# Nanobody design against a Planctomycetota HAD family hydrolase

Target, a HAD family hydrolase from Planctomycetota: MNIAFDIDDTITRHPVFFALVSQALVQAGHRVLILTFRDEHYRETTEADLHTWGITYDQLICWSMETCDLADIDTWKAEECRRHGVDVFFEDDPDVLARVDAATVCFMPFGSVSKSQKWNLTTARR

Starting nanobody, numbered sequentially along the chain: QVQLQESGGGLVQPGGSLRLSCAASGTTLEMSITGWYRQAPGKERELVASIGYLGKTLYAESVEGRFTISRDNVKNTLYLQMNSLKPEDTAMYYCRDFGSSSWGQGTQVTVSS

Folding the sequences together gives this model.
Amino acid sequence: MNIAFDIDDTITRHPVFFALVSQALVQAGHRVLILTFRDEHYRETTEADLHTWGITYDQLICWSMETCDLADIDTWKAEECRRHGVDVFFEDDPDVLARVDAATVCFMPFGSVSKSQKWNLTTARR
Amino acid sequence: QVQLQESGGGLVQPGGSLRLSCAASGTTLEMSITGWYRQAPGKERELVASIGYLGKTLYAESVEGRFTISRDNVKNTLYLQMNSLKPEDTAMYYCRDFGSSSWGQGTQVTVSS
């Protein structure tokens, strides 16, 4: 399968968990993609961060102000999921997930320093 | 943890000016795309302006030429300079950081004669 991870407020909120999951998925023969709004210009910095967190991945897909149109920003991640045949997508932004194709299994990771906080999940898929 | 704090809203007469600020912590605004949205009562939230790496900008047609988005990378702060304000600009204004998928709490802008 093709599994995609967002970076900020997904990996960065739970880096130990995503390190373990990414390593296990690649070891099991799945493809791990990183899909981020961090600009392509910062690719080397982004790759260094992923290495520091222990993330194992096959491809890093960055937004690029040189090649991407700002008018498409609301749909860009959904289109990249379609283009790369993403089967599973971990993304913290419900507005992004609402535009992803219904065939893709989406996970919105919830995390809090307080165990008393309840999560509220609303699907916008139609 | 990412925090976005808007300020600078208020009541202003038509033709007036306001400057909105959005101070960010827990994220670096330069590394991603950031922007301003607004929502008037009974309307959907709409993109007003966005700014990306190297300061490339996009404006909604309704505000182009009147509003200027900018970013101070040292202060990690996003700005919206709003000139020639019209009653139709009355809305709650929100900053958004696309990298962290974060929104501010909003600042009210009211333009009335």

All structures and binding outcomes here were computed, not measured.

## CDR1 and the target's aromatic patch

Round 1 made the binder substitution I33P, and predicted affinity rose sharply. Isoleucine had rested against target F37, W63, L70 and I73. Proline gave up L70 but kept the rest, and neighboring binder S32 settled onto target F37. The compact ring may have suited this hydrophobic patch while restraining CDR1. This design became the reference.

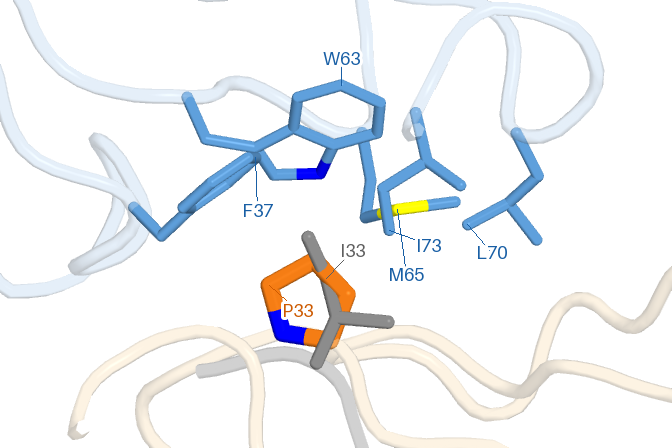
I33P beside target F37, W63, L70 and I73, with the old side chain gray, the new one orange and target residues blue. In every panel, a dashed line is a polar contact in that particular model; the text goes by what most predictions agree on, which may be fewer bonds.

## CDR3 and the acidic cluster

Round 2 combined L54Y, L58I, G99Q and S102H, and ranked lower than the reference. Binder Y54 and Q99 gained hydrogen bonds to target H41 and D8, respectively, while I58 kept leucine's contacts. Binder E30 lost its hydrogen bond to target Y42, but the contacts did not clearly explain the decline.

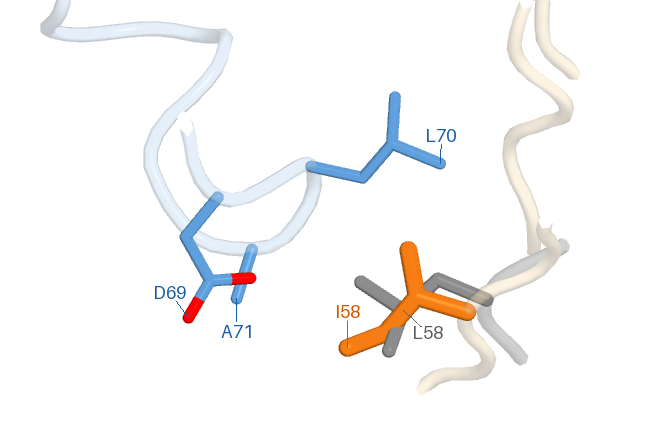
L58I beside target D69, L70 and A71.

In round 3, G52I, R96Y and S101H were computed to be strongly unfavorable. Binder I52 added packing on target W63, M65 and L70, and H101 hydrogen-bonded to target E91. Tyrosine, however, could not reproduce R96's salt bridges to target D74 and D93. Removing a positive charge among these carboxylates was a plausible cost.

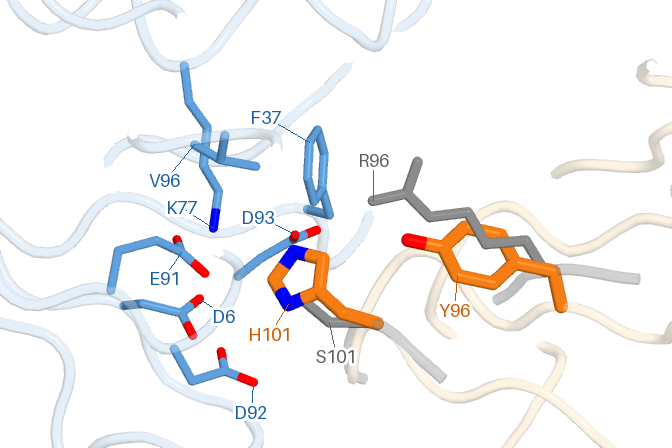
S101H and R96Y near target F37, E91, D92 and D93.

Round 4 tried S32H, R96H and G99R, with a large negative predicted effect. The salt bridges from position 96 disappeared again, and H32 lacked serine's hydrogen bond to the target F37 backbone. Binder R99 paired with target D8 but lay near the like charge of target R38. The nanobody shifted, and binder M31 lost its backbone hydrogen bond to target D39.

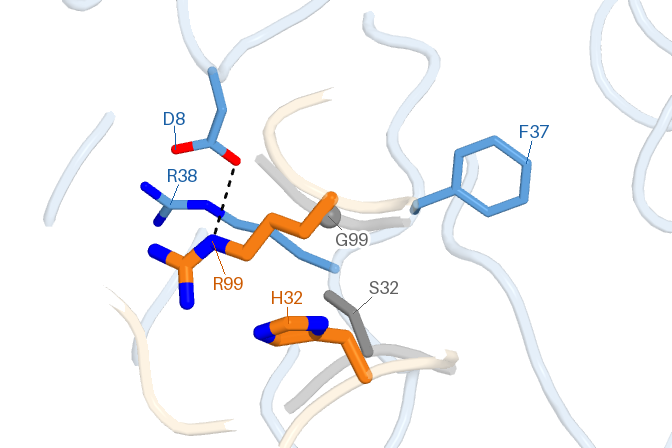
G99R and S32H near target D8, F37 and R38.

## The CDR1 and CDR3 contact surfaces

With T28N, M31I and S100Y in round 5, predicted affinity was essentially unchanged. Position 28 stayed clear of the target, and I31 preserved methionine's contacts with target R38, D39 and Y42. Binder Y100 lay against target D8 and D9 and hydrogen-bonded to D8, where serine had only grazed them. Binder S101 switched its hydrogen bonding from target D93 to D92. None of these substitutions was kept.

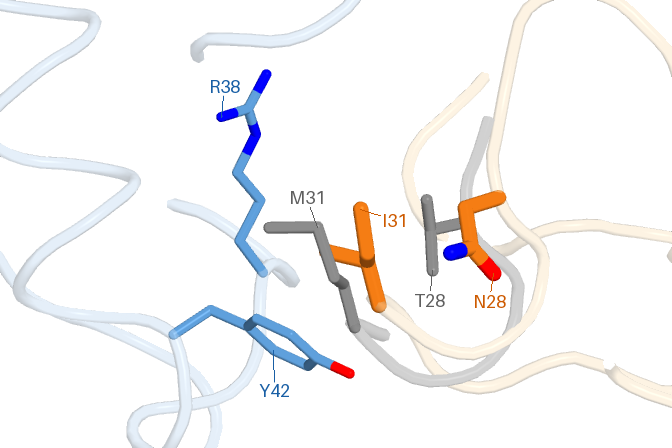
M31I and T28N, with target R38 and Y42.

Round 6, comprising M31I, P33V and F98R, also ranked level with the reference and was not adopted. Valine traded proline's contact with target F37 for L70. Binder R98 kept phenylalanine's packing on target F37 and I73 and added salt bridges to D74 and D93. Binder R96 meanwhile exchanged target D74 for D95, and binder Y37 lost its hydrogen bond to D74, so gains and losses may have cancelled.

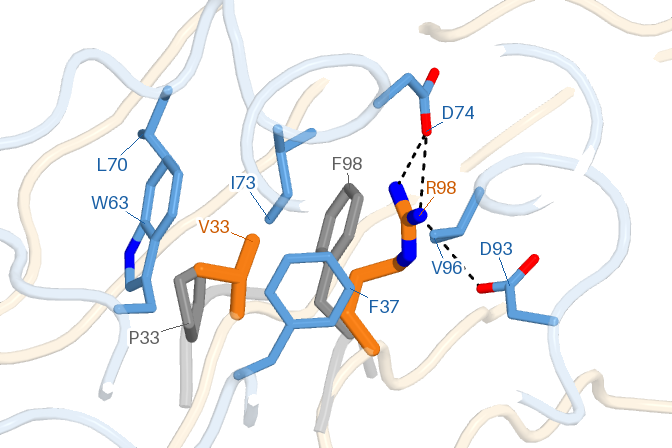
F98R and P33V among target F37, W63, I73, D74 and D93.

For round 7, S32P, S50R, R96E and S101T were expected to hurt badly. No reliable binding arrangement emerged, so the new contacts were unknown. Glutamate at 96 would have faced the target aspartates that arginine had paired with, making repulsion one reasonable suspect.

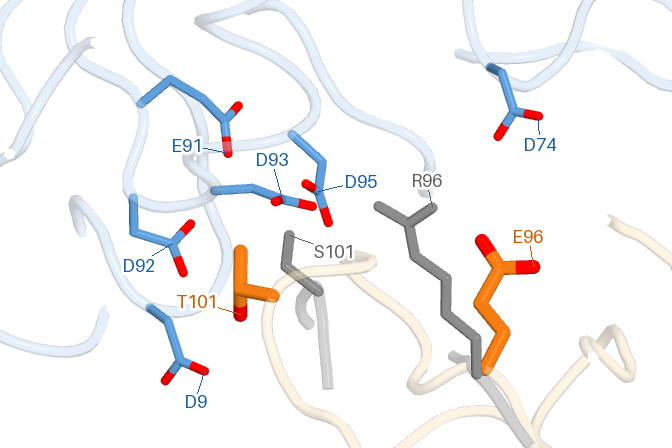
S101T and R96E, laid onto the reference's pose, near target D74, D92, D93 and D95.

## CDR2 and the hydrophobic edge

Predicted affinity fell steeply with P33S, G52Y and L58V in round 8. This variant could not be placed on the target with confidence either. Serine would have offered the target's aromatic patch less nonpolar surface, and tyrosine may have crowded target M65 and L70, which glycine had just brushed.

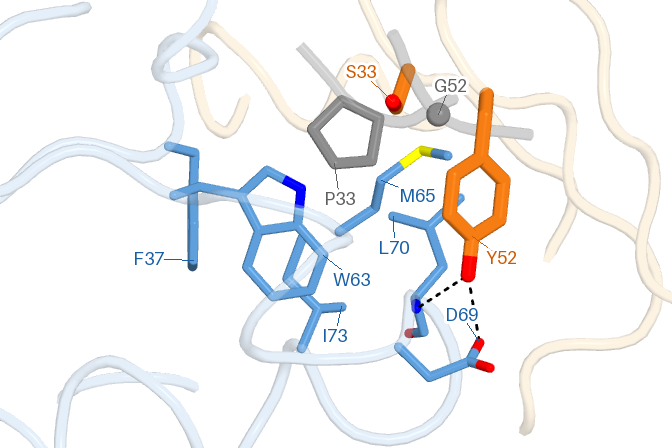
P33S and G52Y near target F37, W63, M65 and L70.

## CDR3 along the target's aspartate loops

Round 9 tested S101Y alone, and the predicted effect was negative. Serine had hydrogen-bonded to target D93. Tyrosine instead spread over target D92, D93 and P94, with a backbone hydrogen bond to D92. In this background, the broader packing apparently did not make up for the small hydroxyl's interaction.

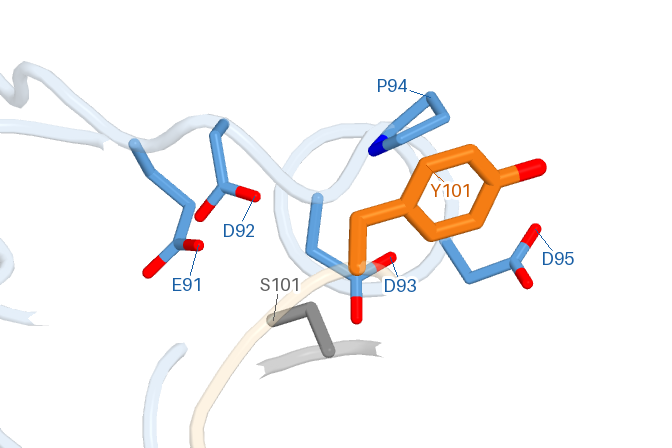
S101Y beside target D92, D93 and P94.

Round 10 brought together M31I, L54G, G99S and S100Y, ranked far higher, and supplied the new reference. Binder I31 and Y100 behaved as in round 5, S99 now packed against target D8, and G54 gave up a marginal contact with target M65. Binder S101 again turned its hydrogen bond to target D92, and R96 kept D93 while losing D74. Because M31I and S100Y had been neutral alongside T28N, the difference probably involved L54G, G99S or the absence of T28N.

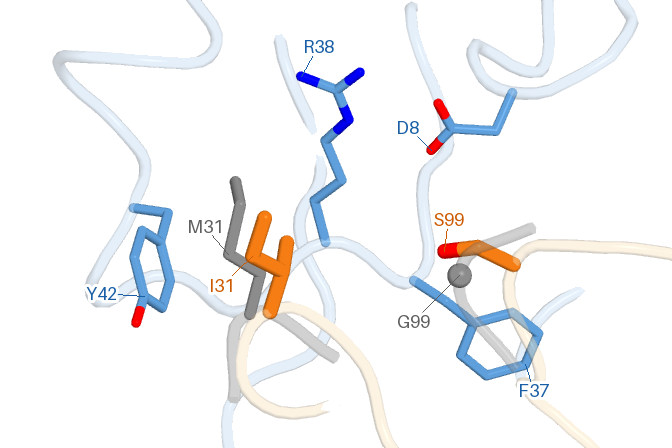
M31I and G99S with target D8, F37, R38 and Y42.

The reversions P33I, S99G and Y100S in round 11 were computed to be very unfavorable. Isoleucine regained target L70, but binder S32 swapped its packing on target F37 for a hydrogen bond. The smaller residues at 99 and 100 hardly reached target D8 and D9. This supported the value of P33, S99 and Y100 as a group.

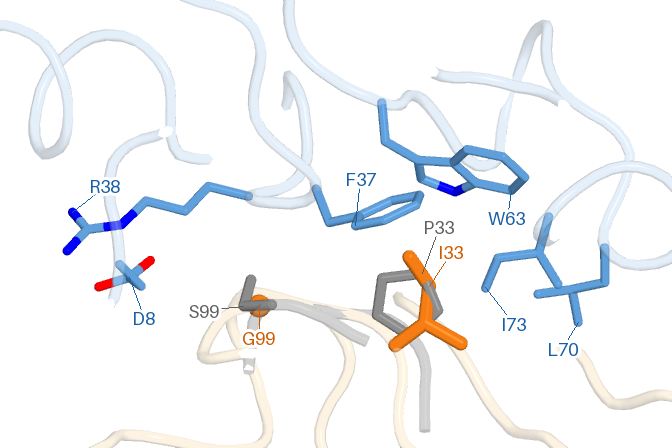
P33I and S99G near target D8, F37, W63, L70 and I73.

## The hydrophobic core and its polar borders

Round 12 introduced P33R, I51Y and Y100R, and ranked far below the reference. The modelled complex was too uncertain to read contacts from. A long, charged arginine seemed a poor match for the target F37, W63 and I73 surface that proline had occupied, though the other substitutions could have contributed.

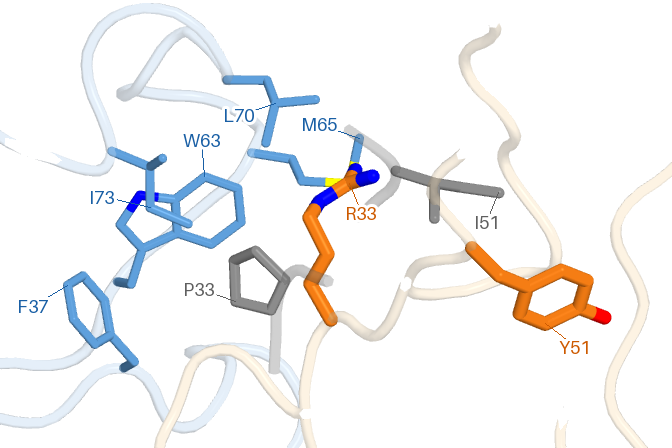
P33R and I51Y near target F37, W63, L70 and I73.

In round 13, I51L, Y53A, R96A and Y100R lowered predicted affinity substantially. Binder R100 formed a salt bridge with target D8, but A96 lost the one to D93. Binder A53 retained only target D39, whereas tyrosine had also covered H41 and Y42, and L51 made no lasting contact. The nanobody moved, plausibly because supports in both CDR2 and CDR3 had been cut back.

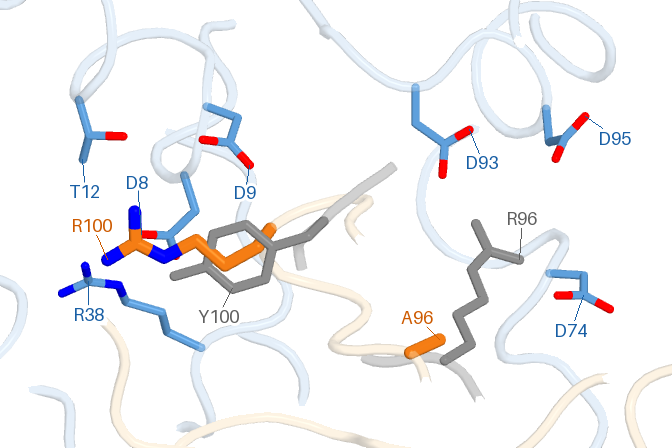
Y100R and R96A near target D8, D9, D74 and D93.

The predicted effect of S32P, L58W and S101T in round 14 was strongly negative. As in round 7, which shared S32P and S101T, no dependable placement was found. Proline may have distorted CDR1 beside target F37, or threonine's methyl may have fitted poorly against target D92 and D93. Tryptophan's bulk at target L70 and A71 was another possibility.

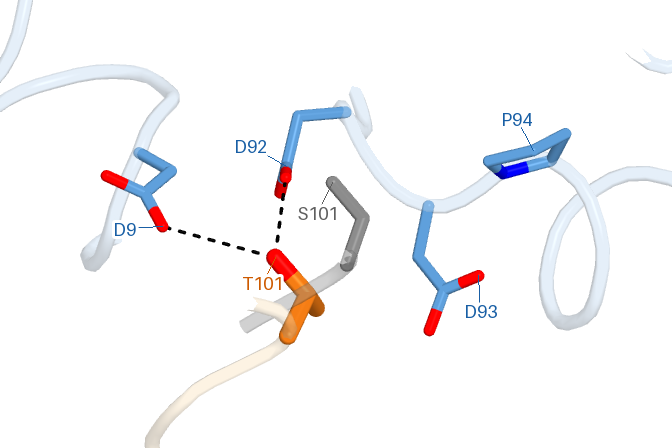
S101T near target D9, D92, D93 and P94.

## The rim around target Y42 and the CDR3 tip

Round 15 made Y53H, T57A and S99G, which were expected to hurt. Histidine kept tyrosine's contacts with target D39, H41 and Y42, and A57 lost only a glancing contact with target L70. Glycine at 99 gave up the packing on target D8, which suggested, without isolating it, that the serine was useful.

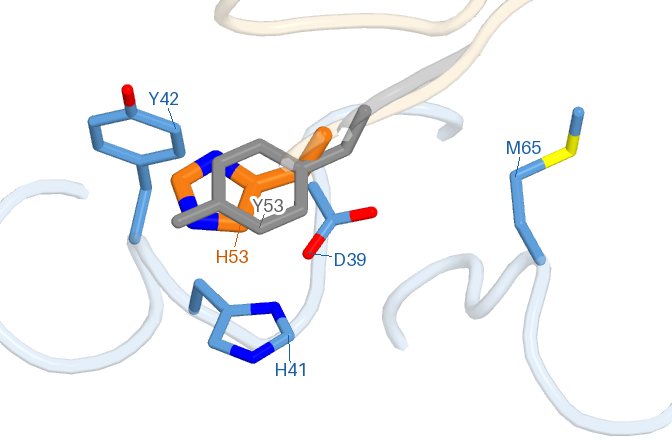
Y53H beside target D39, H41, Y42 and M65.

With E30D, T34N and S101Y in round 16, predicted affinity rose, and the variant became the reference. Binder D30 preserved the hydrogen bond to target Y42, and position 34 still made no sustained contact. Binder Y101 packed on target D93 and P94, dropping serine's hydrogen bond to D92. Since S101Y alone had ranked lower in round 9, either the remodelled CDR3 accommodated it better or the CDR1 substitutions outweighed it. The contacts did not settle which.

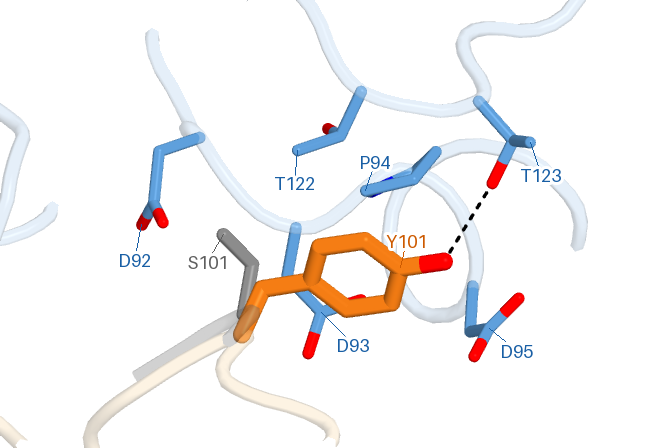
S101Y beside target D92, D93, P94 and D95.

Round 17, with I31W, L58F and R96H, ranked lower. Binder W31 kept target D39 and Y42 but lost isoleucine's packing on R38, while F58 matched leucine's contacts. Histidine, shorter and mostly uncharged, lost the salt bridge to target D93, a likely contributor to the decline.

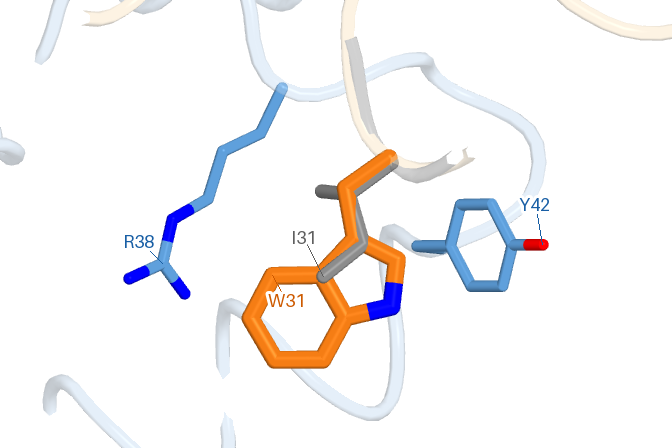
I31W beside target R38 and Y42.

## What this target favors in a binder

The best design came from round 16. It carried E30D, M31I, I33P, T34N, L54G, G99S, S100Y and S101Y, ranked far above the start, and had a confidently predicted interface.

Its sequence: QVQLQESGGGLVQPGGSLRLSCAASGTTLDISPNGWYRQAPGKERELVASIGYGGKTLYAESVEGRFTISRDNVKNTLYLQMNSLKPEDTAMYYCRDFSYYSWGQGTQVTVSS

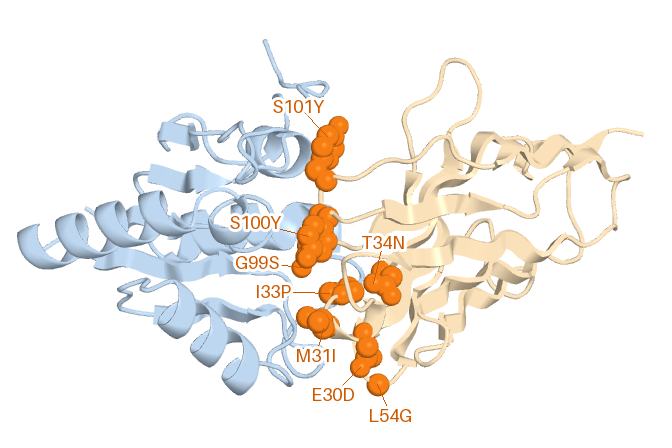
The whole final complex, with the target pale blue, the binder pale orange and side chains that differ from the start as orange spheres.

The predictions favored a compact nonpolar residue at binder position 33 against target F37, W63 and I73. Proline was the only isolated improvement. Around it, they favored retaining S32 and F98 on target F37, and L58 on target L70 and A71. At the rim, the preferred arrangement was an acidic residue at 30 hydrogen-bonding to target Y42, a medium-sized hydrophobic residue at 31 with its backbone bonded to target D39, and Y53 across target D39, H41 and Y42.

On the acidic side, the predictions favored R96 paired with target D93, and framework Y37 hydrogen-bonded to target D74. Every variant replacing R96 ranked lower, although none changed it alone. The hydroxyl-bearing S99 and Y100 suited target D8 in combination, while tyrosine at 101 was favorable only in company.

The predictions argued against removing the charge at 96, putting serine or arginine at 33, proline at 32, or bulky residues at 52, all judged from combined substitutions. Adding arginines at 98, 99 or 100 created salt bridges, but never produced a higher-ranking design.